Mutations in a minibinder designed against a Thoeris ThsB TIR-like protein

The target is the Thoeris protein ThsB TIR-like domain-containing protein from Actinomycetes.

Target sequence: MTYYSEEFFRRRAGSLTASAAASQLRTASKSATGSFDVFLSHSIRDARVILGVRDWLVAQNLRVYVDWIDDPELDRNAVSEATADRLRKRMQCSRRLIYATSRAARQSRWMPWELGYFDGLHDGERVAVMPLESPDSSAFVGEEYLGLYKLIEQVEADGRLRPYAVLPKGTRAEPLRSFIEGANEFVGLMTR

Starting binder sequence: SEEEILEEFVEKLKNAKNEKEIFEVYRDFVREVFKSGDSKKATKLADEMAEYAQDAEERLEKEQ

The predicted pose of the binder on its target:
């Protein structure tokens, strides 16, 4: 099992033109009645990485919320009651939360309450952390409370690496689509 | 009452020793208020608790 990397997603974003990427993202966001399959929480500073993650999820036919794309008027640097209320409403209308993070993103102030709110509202079973490797570190080290949640990793299935949500302690996992749909298609992992 | 629940969890925040404990108190509070209350009122209480949790994190950062 291996984590995805920032470079993987940065390259994906690099293959998009600004016009085409913006059109695809707006169309996917506006195709629903304000509901989302994934609230994409993140603390990644490089916007290209997050564009890549979102595009990757959208290519799997998922509706994805990203605050600076779907609500560009929000100021995440200036905490206001209106900003927090908007984000909470988006989380209420989302089936799952995925938190994309890397070692460089440790200082995000918004992540703790987004995870706690979503977990408290919907249950921690609907939360997954997506650790991203970066050039500065080959190993993910995050805040201790991230260990409460599933981890999105690449797992070998049928001779290919495929995205899985691996349960805490690492002995069971489900395909990413099963996680999103709530299908509970868990499989046992041998030893890690 | 919901006000009594809020006061109980604010006290738990005062006793929290690290960021993980603050996170767990906040999450547990959100779960509690959405379980037993009006969704609109629960959202307002969750917003209020988030402010207390952020204050607690800021105080712990200054102490370290």
């Amino acid at each position: 099992m291996t984590y995805y990397s920032e470079e993987f997603f940065r390259r994906r974003a690099g293959s998009l033109t600004a016009s085409a990427a913006a059109s695809q993202l707006r169309t996917a966001s506006k195709s629903a009645t304000g509901s989302f399959d994934v609230f994409l929480s993140h603390s990644i500073r490089d916007a290209r990485v997050i564009l890549g993650v979102r595009d990757w999820l959208v290519a799997q036919n998922l509706r994805v919320y990203v605050d600076w794309i779907d609500d560009p008027e929000l100021d995440r640097n200036a905490v206001s009651e209106a900003t927090a209320d908007r984000l909470r409403k988006r989380m209420q209308c989302s089936r799952r939360l995925i938190y994309a993070t890397s070692r460089a993103a440790r200082q995000s102030r918004w992540m703790p309450w987004e995870l706690g709110y979503f977990d408290g509202l919907h249950d921690g079973e609907r939360v997954a952390v997506m650790p991203l490797e970066s050039p500065d570190s080959s190993a993910f080290v995050g805040e201790e409370y991230l260990g409460l949640y599933k981890l999105i990793e690449q797992v070998e299935a049928d001779g290919r690496l495929r995205p899985y949500a691996v349960l805490p302690k690492g002995t069971r996992a489900e395909p990413l689509r099963s996680f999103i749909e709530g299908a509970n298609e868990f499989v046992g992992l041998m030893t890690r | 009452s919901e006000e009594e629940i809020l006061e109980e969890f604010v006290e738990k925040l005062k006793n929290a020793k690290n960021e993980k404990e603050i996170f767990e108190v906040y999450r547990d509070f959100v779960r509690e208020v959405f379980k037993s209350g009006d969704s609109k009122k629960a959202t307002k209480l969750a917003d209020e608790m988030a402010e207390y949790a952020q204050d607690a994190e800021e105080r712990l950062e200054k102490e370290q």

Every structure described here, and every gain, loss or neutral effect, is a computational estimate rather than a measurement.

(1) Y26T replaces Tyr26 in the binder's second helix, which lies against target Trp113, Gly116 and Tyr117. The mutation is predicted to be deleterious, and the mutant has no reliable binding pose. Glycine leaves an open spot on the target helix that a broad ring can cover, and threonine is probably too short to span it and reach the flanking aromatics.

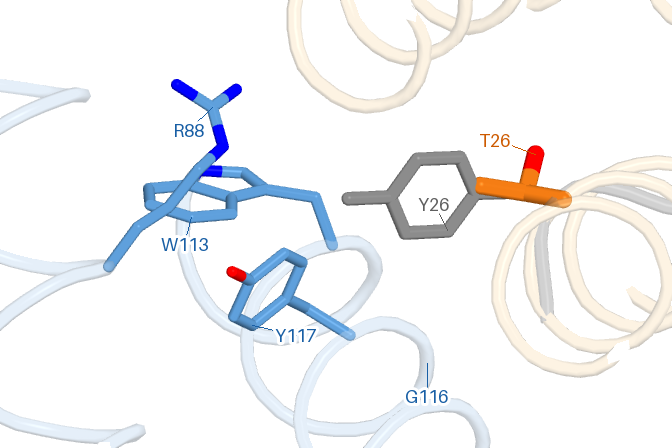
Y26T overlaid on the parent's pose, with the old side chain in gray, the new one in orange, and target Arg88, Trp113, Gly116 and Tyr117 in blue. These views use one predicted model apiece and draw its polar contacts as dashes; the text follows the consensus of the predictions, so the two can differ.

(2) K20R and R27S are made together in the second helix. Binder Lys20 rests on target Glu144 and Tyr145, while Arg27 lies over target Gly116 and forms a salt bridge with Asp119. The pair is predicted to be deleterious, and its placement on the target is uncertain. K20R conserves charge whereas R27S removes it, so the latter is the likelier cause, although this mutant cannot separate them.

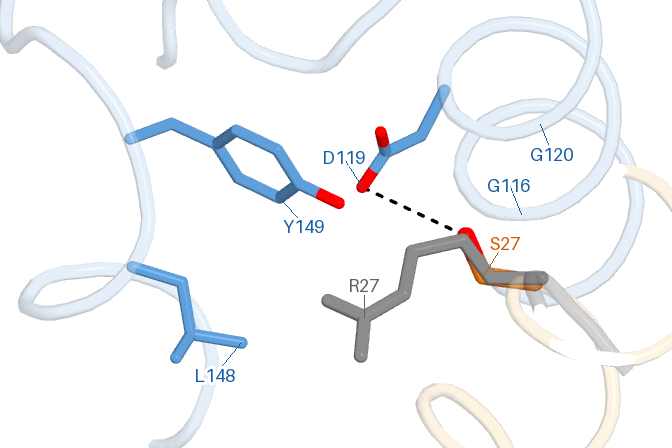
R27S with target Gly116, Asp119, Gly120, Leu148 and Tyr149.

(3) R27A alone changes the binder arginine that contacts target Gly116 and Asp119. A deleterious effect is predicted, with no dependable model of the complex. Alanine suits a helix well, which suggests that the cost comes from losing the arginine's reach and charge.

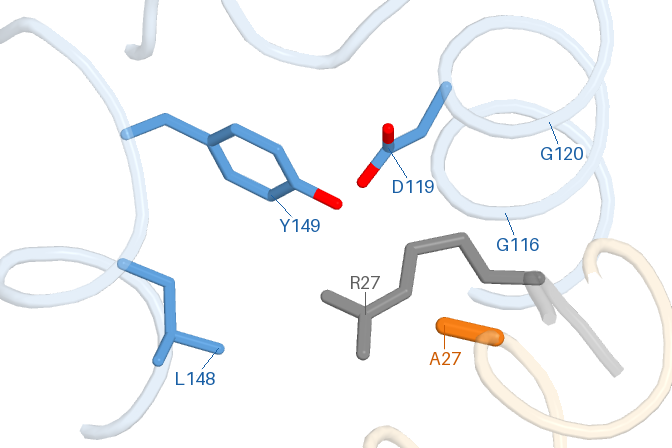
R27A near target Gly116, Asp119, Gly120, Leu148 and Tyr149.

(4) R27G removes the same side chain, the partner of target Asp119, altogether. This too is predicted to be deleterious, and the binding mode is unresolved. Glycine can neither pair with the aspartate nor cover target Gly116, and it may also loosen the binder's helix.

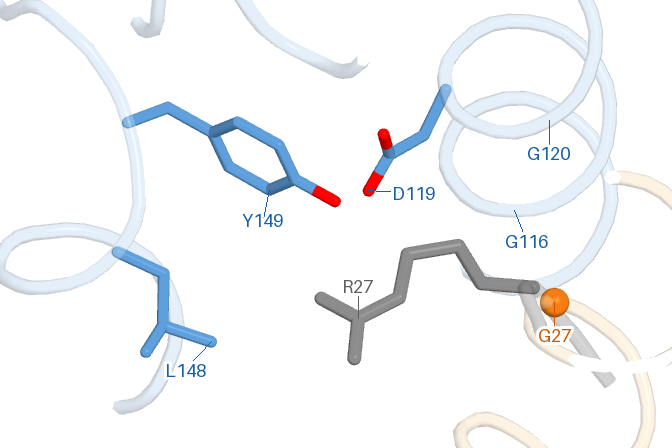
R27G alongside target Gly116, Asp119, Gly120, Leu148 and Tyr149.

(5) F23N alters Phe23 of the binder's second helix, which nestles among target Pro112, Leu115, Gly116, Tyr145, Leu148 and Tyr149. The prediction is deleterious, and the mutant cannot be positioned with confidence. A small polar amide is probably a poor substitute for a phenyl ring in this largely hydrophobic pocket.

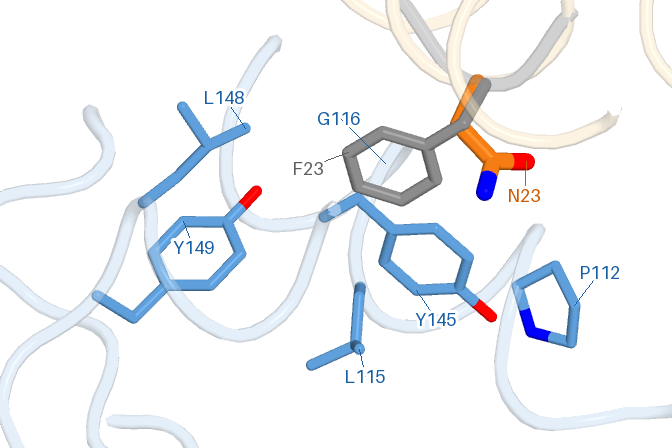
F23N overlaid on the parent's pose, with target Pro112, Leu115, Gly116, Tyr145, Leu148 and Tyr149.

(6) F23R and R27T change both the binder residue in that pocket and the one paired with target Asp119. Together they are predicted to be deleterious, leaving no trustworthy pose. Arginine would bring a charge into nonpolar surroundings, and threonine cannot form the salt bridge. Either could account for the result.

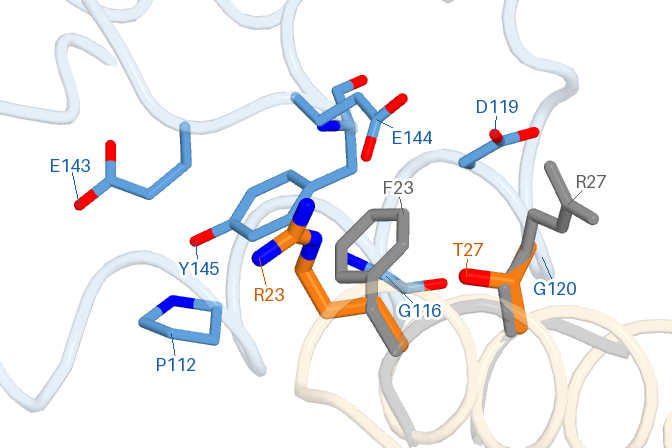
F23R and R27T overlaid on the parent's pose, with target Pro112, Gly116, Asp119, Gly120, Glu143, Glu144 and Tyr145.

(7) Y26L puts an aliphatic side chain in place of the binder tyrosine that covers target Trp113, Gly116 and Tyr117. The mutant is predicted to be deleterious, and its contacts cannot be assigned reliably. Taken with Y26T, this suggests that hydrophobicity alone is insufficient and that the ring's length and flat shape matter.

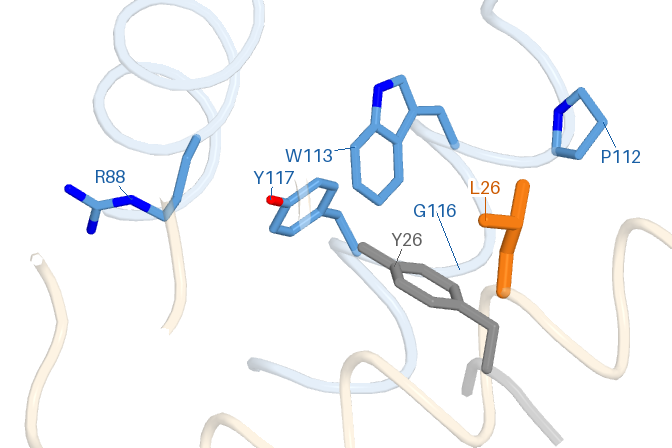
Y26L with target Arg88, Pro112, Trp113, Gly116 and Tyr117.

(8) A46F enlarges Ala46, a residue of the binder's third helix that touches target Tyr117. The change is predicted to be deleterious and yields no convincing complex. The alanine methyl already reaches the tyrosine, so a phenyl ring may crowd the space between the two proteins.

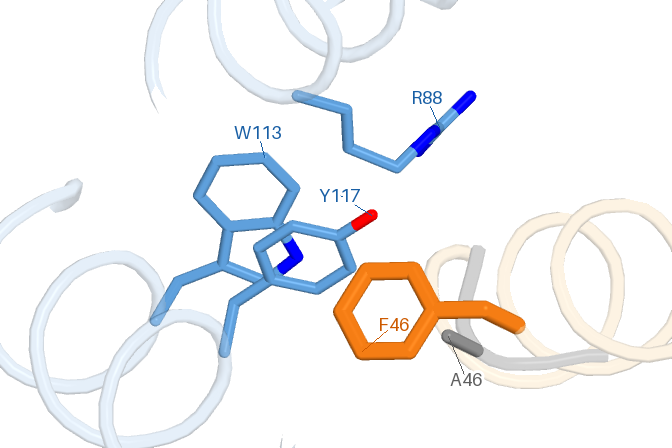
A46F beside target Arg88, Trp113 and Tyr117.

(9) T43R and E58D both fall in the third helix. Binder Thr43 only grazes target Gln92 and Tyr117, and Glu58 has no lasting contact with the target. The combination is predicted to be strongly beneficial and becomes the parent sequence. Arg43 forms a salt bridge with target Asp85 and lies along Arg88 and Lys89, despite sharing their positive charge, while Asp58 pairs with target Arg109. Binder Glu19, Ile22 and Asp38 also gain contact with target Tyr145, Trp113 and Gln92, respectively. New charge pairs at both ends of the helix plausibly steady it, but neither mutation can be credited individually.

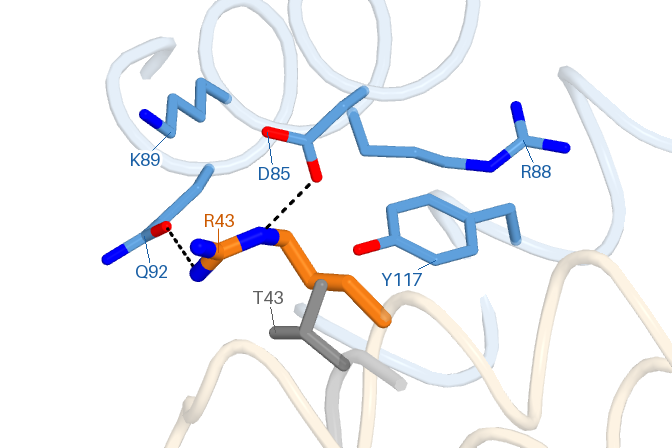
T43R with target Asp85, Arg88, Lys89, Gln92 and Tyr117.

(10) R27F, made in the new parent sequence, substitutes an aromatic ring for the binder arginine that contacts target Gly116 and Asp119. A strongly deleterious effect is predicted, and the pose becomes uncertain. Since a bulky neutral residue does not succeed where small ones fell short, the position appears to need the positive charge opposite Asp119.

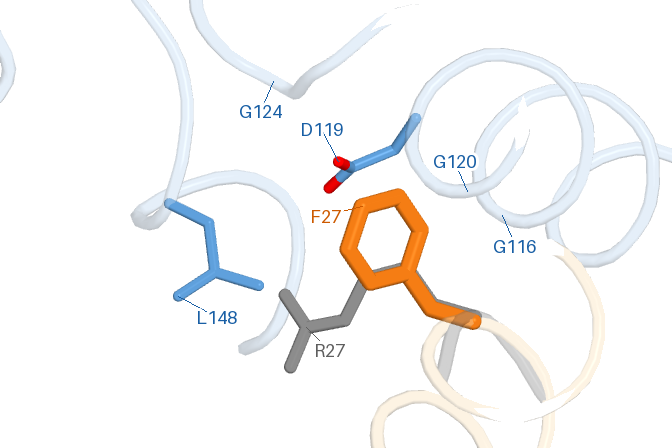
R27F overlaid on the parent's pose, with target Gly116, Asp119, Gly120, Gly124 and Leu148.

(11) R31N acts one helical turn further along. Binder Arg31 forms a salt bridge with target Asp119, hydrogen-bonds to its backbone and rests on Gly120. The mutation is predicted to be strongly deleterious. Asn31 still touches Gly120 and hydrogen-bonds to that residue's backbone, but it no longer engages Asp119. Binder Glu19 and Asp38 also lose their contacts with target Tyr145 and Gln92. A neutral hydrogen bond apparently cannot compensate for the arginine's hold on the aspartate.

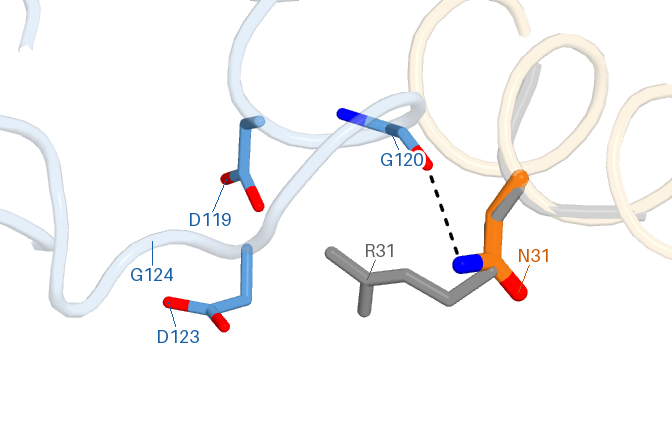
R31N with target Asp119, Gly120, Asp123 and Gly124.

(12) Q54M replaces Gln54 in the binder's third helix, which touches target Arg109 and hydrogen-bonds to Trp113. The effect is predicted to be neutral, and the parent sequence is retained. Met54 lies against target Arg109, Trp110 and Trp113, with a backbone hydrogen bond to Arg109, while binder Arg43 loses its packing against target Lys89. The added nonpolar contact may roughly offset the interactions given up.

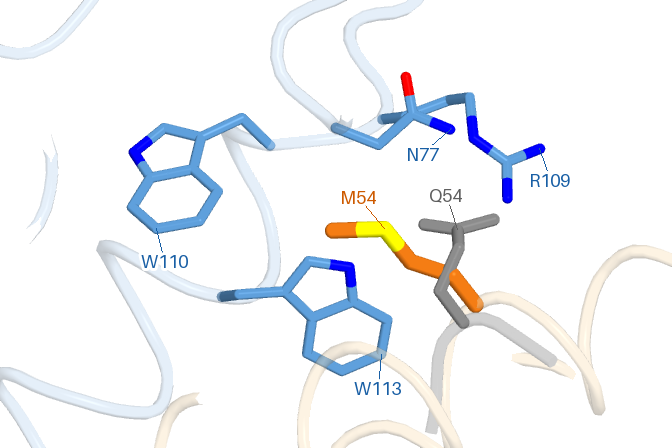
Q54M among target Asn77, Arg109, Trp110 and Trp113.

(13) A50Q lengthens Ala50, a third-helix residue of the binder that sits against target Trp113. The mutant is predicted to be beneficial and is adopted as the parent sequence. Gln50 keeps the tryptophan contact and adds a hydrogen bond to target Arg88. Glutamine seems suited to a site bordered by both a ring and a charge, with methylenes for one and an amide for the other. The gain comes although binder Ile22, Asp38 and Gln54 no longer pack against target Trp113, Gln92 and Arg109, respectively.

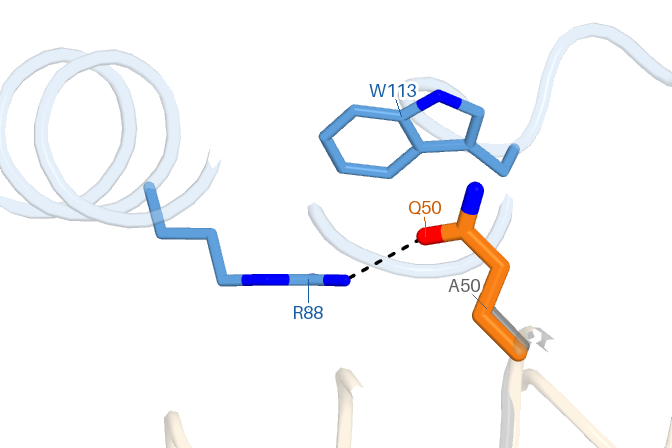
A50Q with target Arg88 and Trp113.

(14) F34H exchanges one ring for another in the binder's second helix, where Phe34 contacts target Gln92, Tyr117 and Leu121. A beneficial effect is predicted, and the mutation is carried into the parent sequence. His34 gives up the Gln92 contact but stays against Tyr117 and Leu121 and now hydrogen-bonds to the tyrosine. The likely advantage is that imidazole provides a polar partner while preserving much of the ring packing.

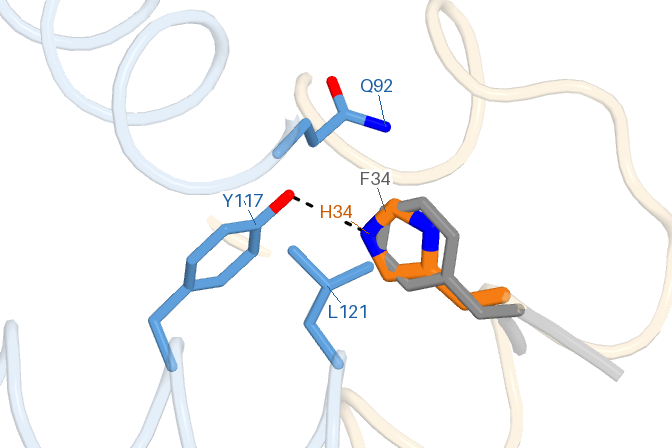
F34H with target Gln92, Tyr117 and Leu121.

(15) K20L removes the charge from binder Lys20, which in the current parent sequence rests on target Glu144. The change is predicted to be neutral and is not kept. Leu20 touches both Glu144 and Tyr145, and the salt bridge between binder Asp58 and target Arg109, which had lapsed, reappears. The lysine had no salt bridge to lose, which may explain why a nonpolar residue serves about equally well.

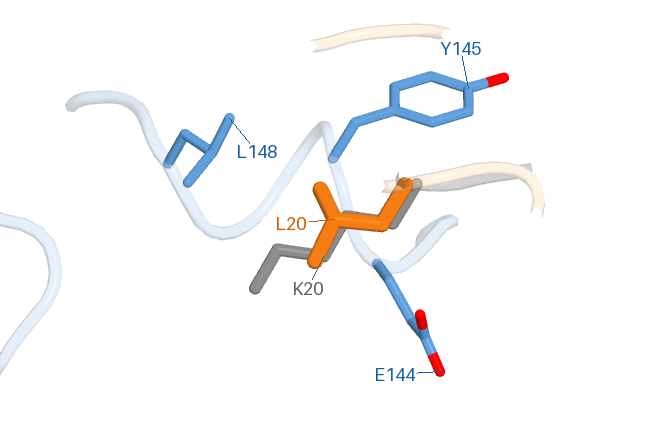
K20L near target Glu144, Tyr145 and Leu148.

(16) Y26L is combined with Q54W. Binder Tyr26 covers target Trp113, Gly116 and Tyr117, and Gln54 touches Trp113. The double mutant is predicted to be deleterious, so the parent sequence stands. Leu26 reaches only Trp113. Trp54 lies against target Arg109 and Trp110 and hydrogen-bonds to the Arg109 backbone. In addition, binder Gln50 meets target Trp110, and binder Glu57 and Asp58 form salt bridges with Arg109. These peripheral gains probably fail to repay the lost coverage of Gly116 and Tyr117, consistent with the single Y26L mutant, although the effect of Q54W is not isolated.

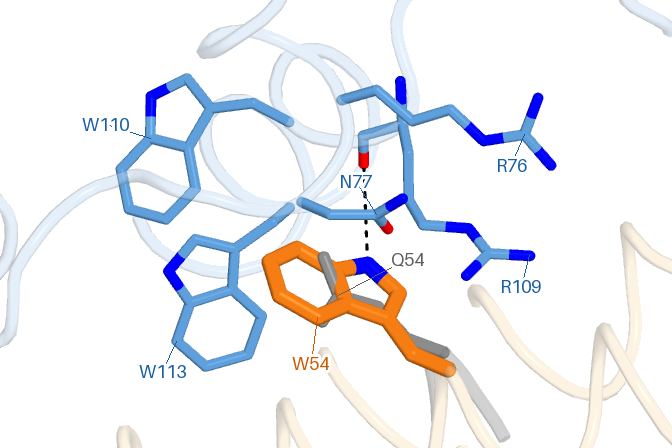
Q54W with target Arg76, Asn77, Arg109, Trp110 and Trp113.

The best design overall is mutant 14, which carries F34H, T43R, A50Q and E58D. It is predicted to be a large improvement on the starting binder, and its interface is modelled with confidence.

Final binder sequence: SEEEILEEFVEKLKNAKNEKEIFEVYRDFVREVHKSGDSKKARKLADEMQEYAQDAEDRLEKEQ

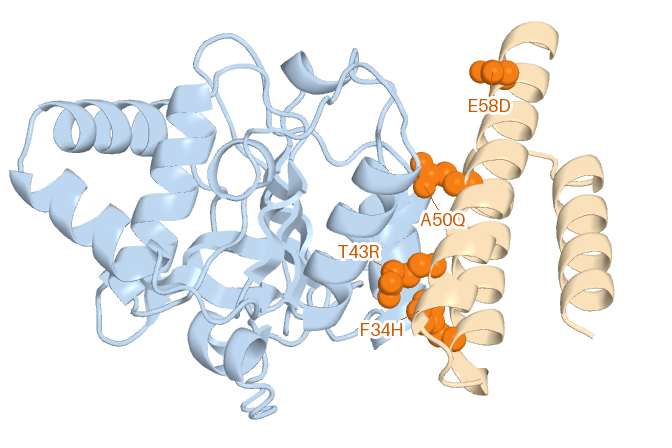
The whole final complex, with the target in pale blue, the binder in pale orange and the side chains that differ from the start as orange spheres.

The predictions favor a binder whose second helix covers the target surface from Trp113 to Leu121. They favor a large hydrophobic ring at binder position 23 for the pocket lined by target Leu115, Tyr145, Leu148 and Tyr149, and tyrosine at 26 across target Trp113, Gly116 and Tyr117. Arginines at both 27 and 31 are preferred opposite target Asp119. At 34, histidine is favored over phenylalanine, apparently because it both packs against and hydrogen-bonds to target Tyr117.

On the third helix, the predictions favor a small residue at binder position 46 and glutamine at 50, which links target Trp113 and Arg88 next to the salt bridge that binder Asp47 makes with Arg88. Arginine at 43 engages target Asp85 and Gln92 in the final model. Its predicted benefit is seen only together with E58D, whose own salt bridge is absent from that model. Binder positions 20 and 54 appear more permissive, accepting leucine and methionine without a clear gain. The changes to avoid are polar or charged residues at 23, smaller nonaromatic residues at 26, loss of either arginine facing target Asp119, and added bulk at 46.